# Fitting a nanobody to an acidic face of a DUF732 protein

A glutamate on one helix of the target, a DUF732 domain-containing protein from Nocardiopsaceae, drew the side chains of a nanobody's CDR3 loop around it. Aspartates lined the same face, and a small hydrophobic patch lay alongside. All structures and effects on binding described here came from computational prediction, not from laboratory measurement.

Target sequence: MRALTATLAALALTAATACGNSGPDLPEHEQAFLDALYEDAKQAGSGIHGLGDQDNLDLGYAVCEDLADGMAPTDVVASLQPAGEETPISKVASSLVGHADVYLCDTDE

Starting nanobody: DVQLQASGGGSVQAGGSLRLSCVASQNISSFSSMGWYRQVPGSQRERVALILPRATVEAGSVEGRFTISRDNAKNSIYLQMNNLKPEDSAVYYCRAHRSRSYWGQGTQVTVSS

Here is the predicted structure of the unmutated complex.
Amino acid sequence: MRALTATLAALALTAATACGNSGPDLPEHEQAFLDALYEDAKQAGSGIHGLGDQDNLDLGYAVCEDLADGMAPTDVVASLQPAGEETPISKVASSLVGHADVYLCDTDE
Amino acid sequence: DVQLQASGGGSVQAGGSLRLSCVASQNISSFSSMGWYRQVPGSQRERVALILPRATVEAGSVEGRFTISRDNAKNSIYLQMNNLKPEDSAVYYCRAHRSRSYWGQGTQVTVSS
């Protein structure tokens, strides 16, 4: 009857996942937000990483609170874009709102 | 727990200025963000200013007329409101965030033409 000789080479994948951007005790969804934001900031020429990881997370959660209060996403974007000069935040405001909605806003009410 | 006390509202003629204050019962350097919001009855609440440890953002809708600031020694944030217009009339609220949001009671701003 069937003899399945499956030779599974057990690859001990010691891939160094520790070289990911997971900071100590940073939840995966928060790291995913930062990774997505910083990738988009690179393409937009925004220096938003200079605020630091925690300030960018705090900004993302402030966006979440505005969305939960019923602000339309386009109005939240506009609230991050002051009149006049471009800022690191204003350059990525649309991306920041979108990534906060995806990664931050449905975790821990 | 955290308590926020907003003050400084009142009635003013168009073109005038007001300074709102929000005093926290705890050290404000422990909050991840603080901000000022306004609401007219029947409308959505609008954020007009946000302050982070190293950045401030004022909404485009206030056209550069409002400035948020912080004084850690007084556990306070402020909203300087210049060149006030009738459409700035609203109840203004401060908010602070640390793991959850805390809201102050509102202070009424009324701008007469």

Residues are numbered sequentially along each chain, not by an antibody scheme. In the starting model, that glutamate, Glu65, formed a salt bridge with binder Arg95 and hydrogen bonds with binder His97 and Ser101. The binder's framework residues Tyr37 and Arg47 engaged target Asp66, while CDR2 stretched from target Asp55 to the patch at Leu80 and Ile89. Each round altered the best design so far, called the parent.

## Round 1: V57A+S101T

Applied to the parent, V57A+S101T was predicted to strongly disfavor binding. Binder Val57 in CDR2 had rested against target Leu80 and Ile89, and binder Ser101 had hydrogen-bonded to Glu65. The variant could not be placed reliably on the target. Alanine may have covered too little of the patch, or threonine's methyl group may have crowded the hydrogen bond.

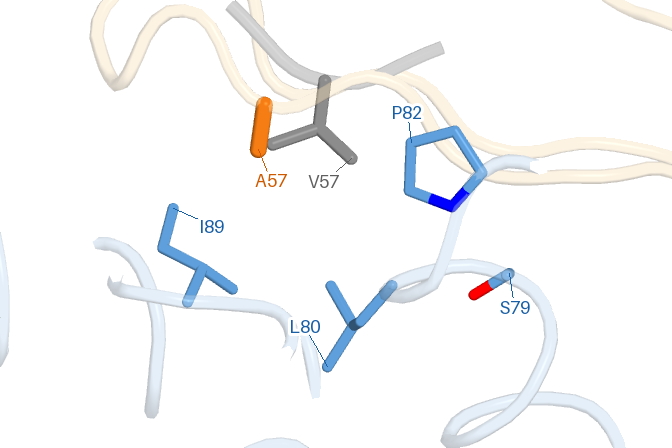
V57A is shown near target Leu80 and Ile89, with the old side chain gray, the new one orange and target residues blue. The close-ups each come from a single predicted structure, whose polar contacts are dashed; the discussion ignores those that don't recur across predictions.

## Round 2: R54Q+E58W

The R54Q+E58W variant was expected to bind far less avidly than the parent. Both CDR2 residues had been peripheral: Arg54 grazed target Gly50, Leu51 and Asp55, and Glu58 grazed target Ser79 and Pro82. Such light contacts did not explain why no dependable complex emerged, although lost positive charge or tryptophan's bulk could have contributed.

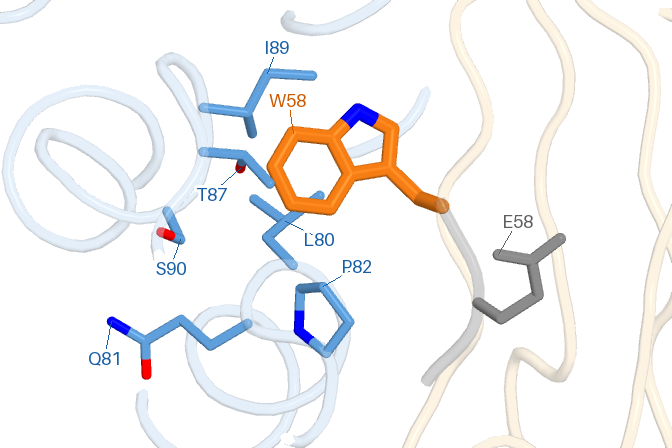
E58W is overlaid on the parent's pose, near target Gln81, Pro82 and Ile89.

## Round 3: V57F+E58W

V57F+E58W, when placed in the parent, shifted predicted binding sharply for the worse. The fit of binder Val57 against target Leu80 and Ile89 gave way to an uncertain arrangement. Phenylalanine may have been too large for the patch, but binder Trp58, shared with the previous variant, was an equally plausible cause.

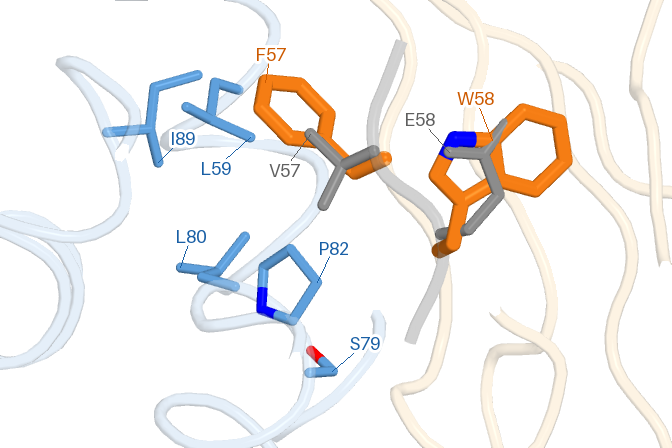
V57F+E58W is shown with target Leu59, Ser79, Leu80, Pro82 and Ile89.

## Round 4: L52Q

After L52Q, the binder was predicted to bind much more loosely. Leu52 in CDR2 had nestled against target Leu59, and with glutamine there the model found no convincing complex. This single change suggested that the position needed a hydrophobic side chain, since a polar amide gains little by trading water for a leucine neighbor.

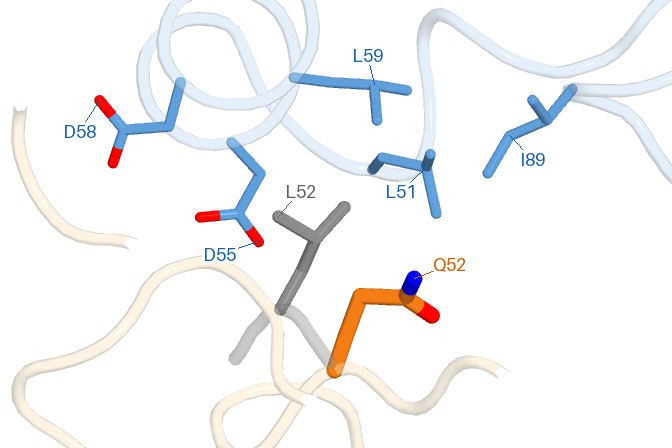
L52Q is shown among target Leu51, Asp55, Asp58 and Leu59.

## Round 5: L52I+R95L

Applied to the parent, L52I+R95L was predicted to favor binding. Binder Ile52 kept the contact with target Leu59 and also lay against Asp55, perhaps because isoleucine branches closer to the backbone. Binder Leu95 still touched target Glu65 but could not form arginine's salt bridge.

In the framework, Arg45 gained a salt bridge to target Asp69 and Arg47 settled against target Asp66, while Gln44 lost its hydrogen bond to the backbone of target Gly70. This round could not credit either change alone, and both passed into the new parent.

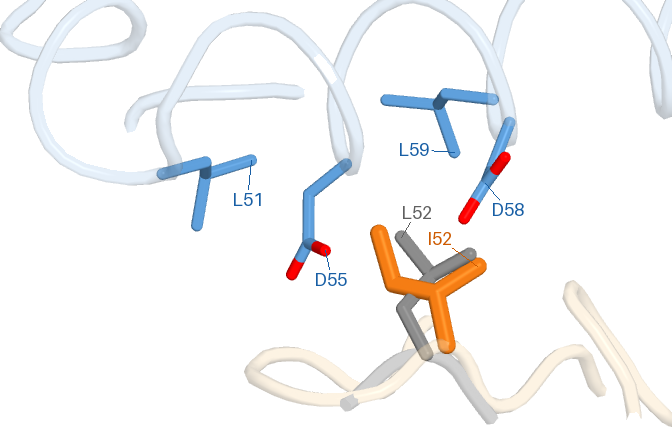
L52I is shown beside target Leu51, Asp55, Asp58 and Leu59.

## Round 6: P53R

The P53R variant was expected to bind far less avidly than the parent. Binder Pro53 had sat against target Asp55. Arginine might seem a natural partner for that acid, yet the variant had no well-defined position on the target. Proline's compact, rigid ring may have held CDR2 in a shape that mattered more than added charge.

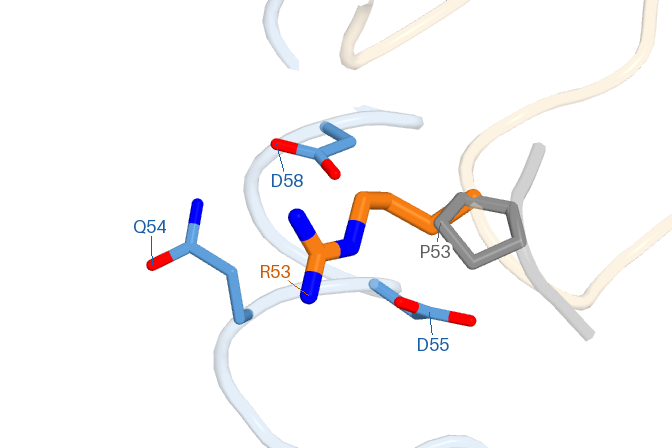
P53R is overlaid on the parent's pose, beside target Gln54, Asp55 and Asp58.

## Round 7: I52L

I52L, when placed in the parent, caused a large unfavorable shift in modelled binding. Binder Ile52 had contacted target Asp55 and Leu59, and restoring leucine left no trustworthy complex. The reversal isolated one change from round 5 and showed that isoleucine mattered, at least alongside binder Leu95. Because the two side chains are isomers, shape was the likely reason.

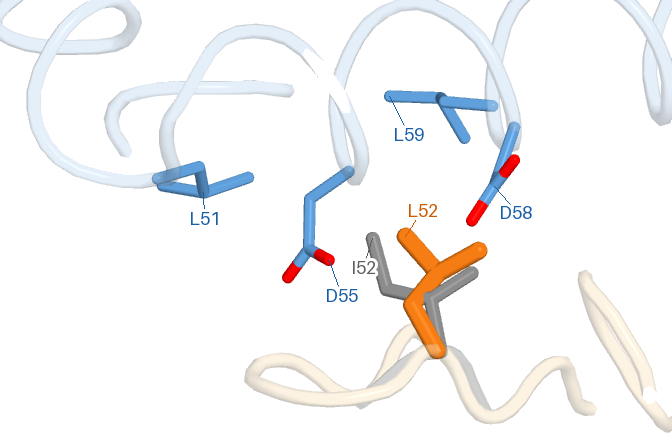
I52L is shown with target Leu51, Asp55, Asp58 and Leu59.

## Round 8: V57I+L95R

After V57I+L95R, the binder was predicted to bind more tightly. In the parent, Val57 had touched target Leu80 and Pro82, whereas the slightly larger Ile57 met Leu80 and Ile89. Binder Leu95 had merely leaned on target Glu65. The restored Arg95 kept that contact and added salt bridges to Glu65, Asp66 and Asp69, a cluster well suited to its positive guanidinium group.

Binder Tyr37 and His97 gained close contacts with target Asp66 and Glu65, respectively, and the framework shifts of round 5 were reversed. Both changes were carried forward, their separate contributions unresolved.

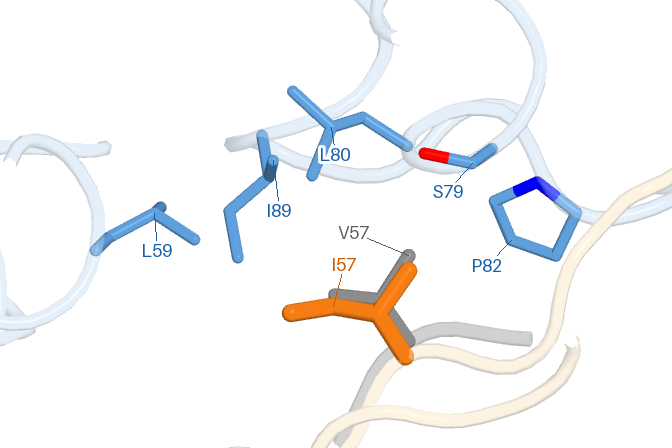
V57I is shown near target Leu80, Pro82 and Ile89.

## Round 9: S32K

Applied to the parent, S32K was predicted to strongly favor binding. Ser32 in CDR1 had lain against target Asp58, and lysine did the same, with no salt bridge in the model. The contacts alone therefore did not explain the gain. A reasonable inference was that a flexible, positive side chain complemented the acidic surface. This variant became the parent.

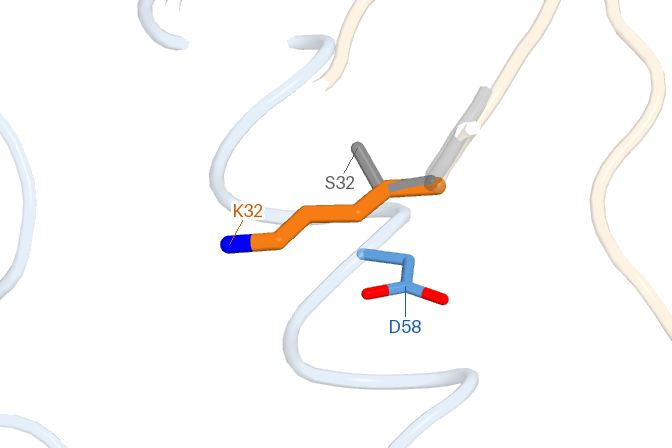
S32K is shown next to target Asp58.

## Round 10: E58L+S101D

The E58L+S101D variant was expected to bind much less avidly than the parent. Binder Glu58 had only brushed target Ser79, Gln81 and Pro82, while binder Ser101 had hydrogen-bonded to Glu65. No reliable binding geometry remained. Repulsion between the new aspartate and target Glu65 was a plausible cause, although the leucine could not be excluded.

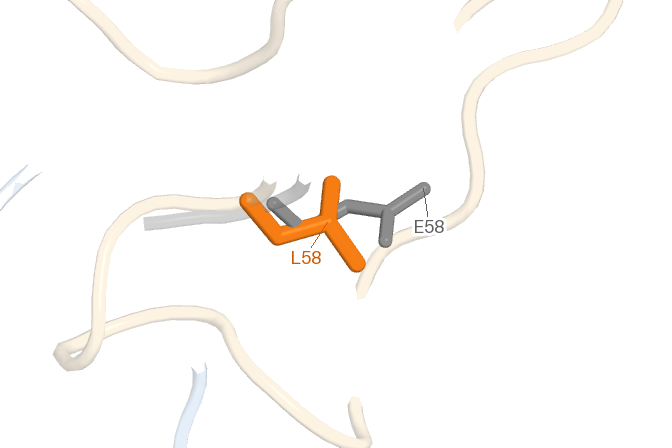
E58L is overlaid on the parent's pose, with no target residue near enough to be drawn.

## Round 11: L50I+R95L

L50I+R95L, when placed in the parent, shifted computed binding steeply downward. Leu50 in CDR2 had covered target Ala62, and binder Arg95 had bridged to target Glu65, Asp66 and Asp69. The variant's placement was uncertain. Losing those salt bridges may have hurt, but Leu95 had been tolerated in round 5, so altered branching at position 50 or the different parent may also have mattered.

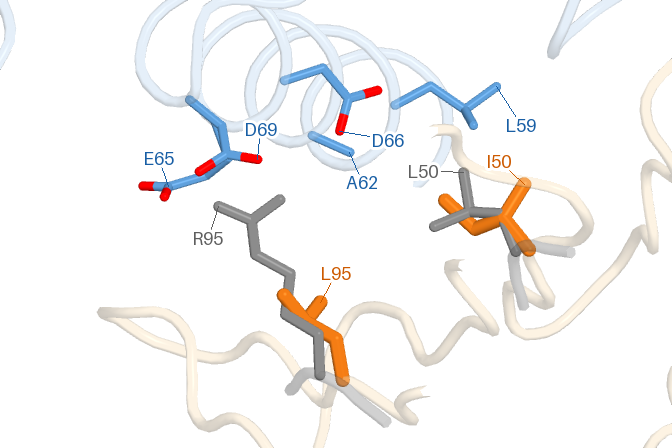
L50I+R95L is shown with target Leu59, Ala62, Glu65, Asp66 and Asp69.

## Round 12: R95F+S101G

After R95F+S101G, the binder was predicted to bind far more loosely. Both CDR3 residues had made polar contacts with target Glu65, and the model gave no credible complex without them. Phenylalanine lacks arginine's charge, while glycine lacks serine's hydroxyl and loosens the backbone. Either change could have been responsible.

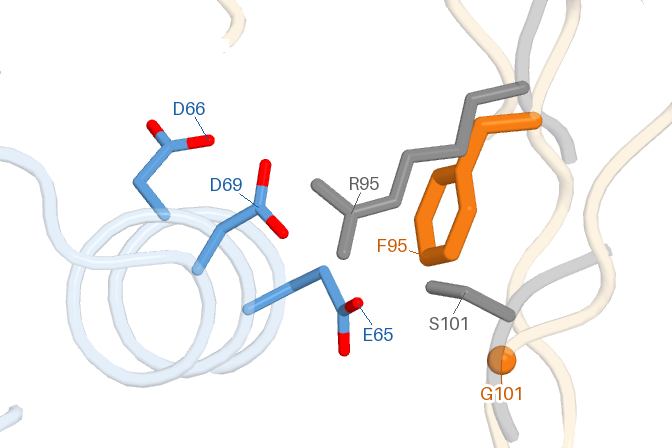
R95F+S101G is shown facing target Glu65, Asp66 and Asp69.

## Round 13: S33D+R100K

Applied to the parent, S33D+R100K heavily disfavored binding in the prediction. Ser33 in CDR1 had made only glancing contact with target Ala62, as had Arg100 in CDR3 with target Glu65, yet the variant found no clear seat. Lysine preserved the positive charge, so an aspartate near the acidic helix was the likelier culprit, though it was not tested alone.

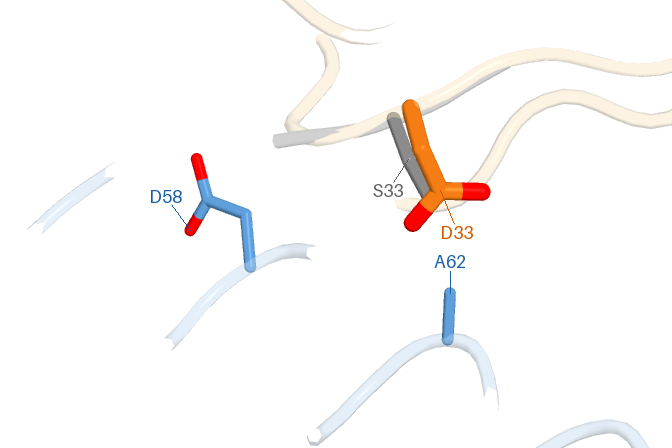
S33D is shown near target Asp58 and Ala62.

## Round 14: K32T+A59D

The K32T+A59D variant was expected to bind far less avidly than the parent. Binder Lys32 had met target Asp58, and Ala59 in CDR2 had fitted against target Ser79. The new complex was too uncertain to interpret. Both changes made the binder more negative, which probably suited this surface poorly, and aspartate may also have needed more room than alanine.

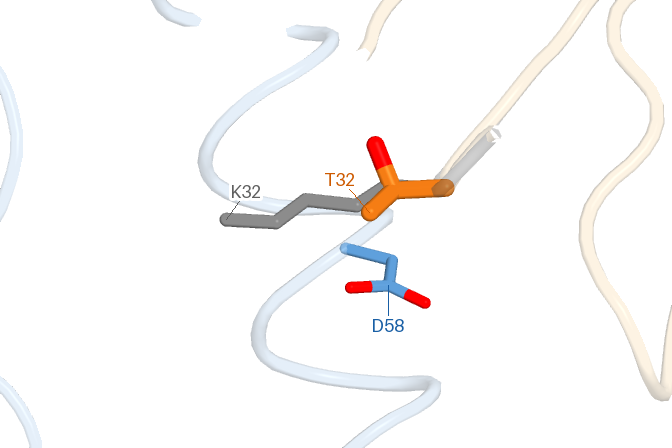
K32T is overlaid on the parent's pose, beside target Asp58.

## Round 15: P53H+S101H

P53H+S101H, when placed in the parent, shifted predicted binding markedly for the worse. Binder His101 kept serine's hydrogen bond to target Glu65 and also pressed against that residue. Binder His53, however, scarcely reached target Asp55, where proline had fitted closely. Together with round 6, this pointed to the loss of proline, without clearing His101.

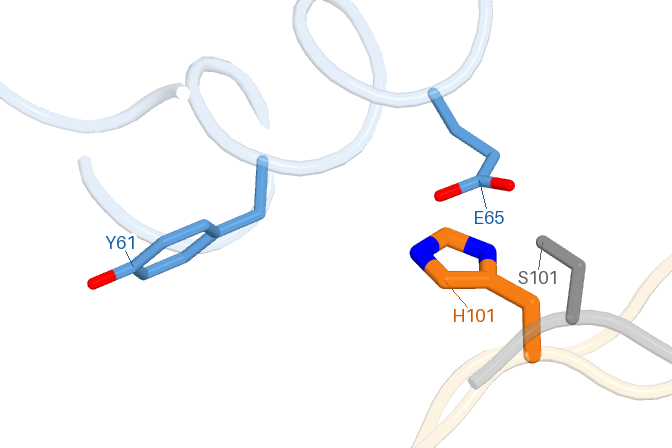
S101H is shown with target Tyr61 and Glu65.

## Round 16: L50A+I52V

After L50A+I52V, the binder was predicted to bind much more loosely. In the parent, Leu50 had rested on target Ala62 and Ile52 on target Asp55. With both side chains shortened, no dependable arrangement was found, possibly because CDR2 no longer filled the space against the helix.

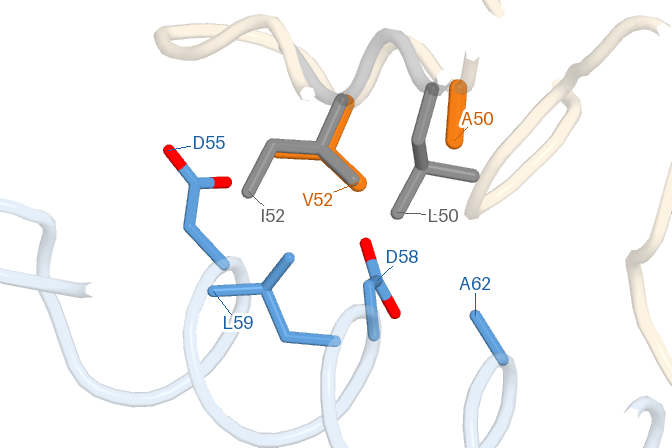
L50A+I52V is shown along target Asp55, Asp58, Leu59 and Ala62.

## The final design

The best design was the parent established in round 9, which differed from the start by S32K+L52I+V57I. It was predicted to bind far better than the starting nanobody, and its interface was modelled with confidence.

Final nanobody: DVQLQASGGGSVQAGGSLRLSCVASQNISSFKSMGWYRQVPGSQRERVALIIPRATIEAGSVEGRFTISRDNAKNSIYLQMNNLKPEDSAVYYCRAHRSRSYWGQGTQVTVSS

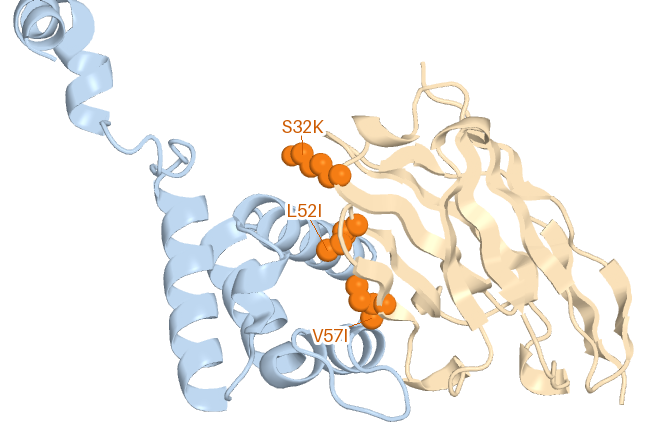
The whole final complex is shown with the target pale blue, the binder pale orange and the side chains that differ from the start as orange spheres.

## What this target wants from a binder

The predictions favored positive and hydrogen-bonding side chains along the acidic helix. Lys32 beside target Asp58 gave the clearest single gain. Binder Arg95 faced target Glu65, Asp66 and Asp69, supported by binder His97 and Ser101 at Glu65 and by Tyr37 and Arg47 at Asp66.

In CDR2, they favored nonpolar side chains of particular shapes: Leu50 over target Ala62, Ile52 and Pro53 against target Asp55, Ile57 on target Leu80 and Ile89, and a small Ala59 against target Ser79.

The changes most clearly disfavored, because each was made alone, were glutamine at binder position 52, a return from isoleucine to leucine there, and arginine in place of Pro53. Paired changes argued more tentatively against aspartate at 33, 59 or 101, smaller side chains at 50, 52 or 57, aromatic rings at 53, 57 or 95, and large hydrophobic replacements for binder Glu58.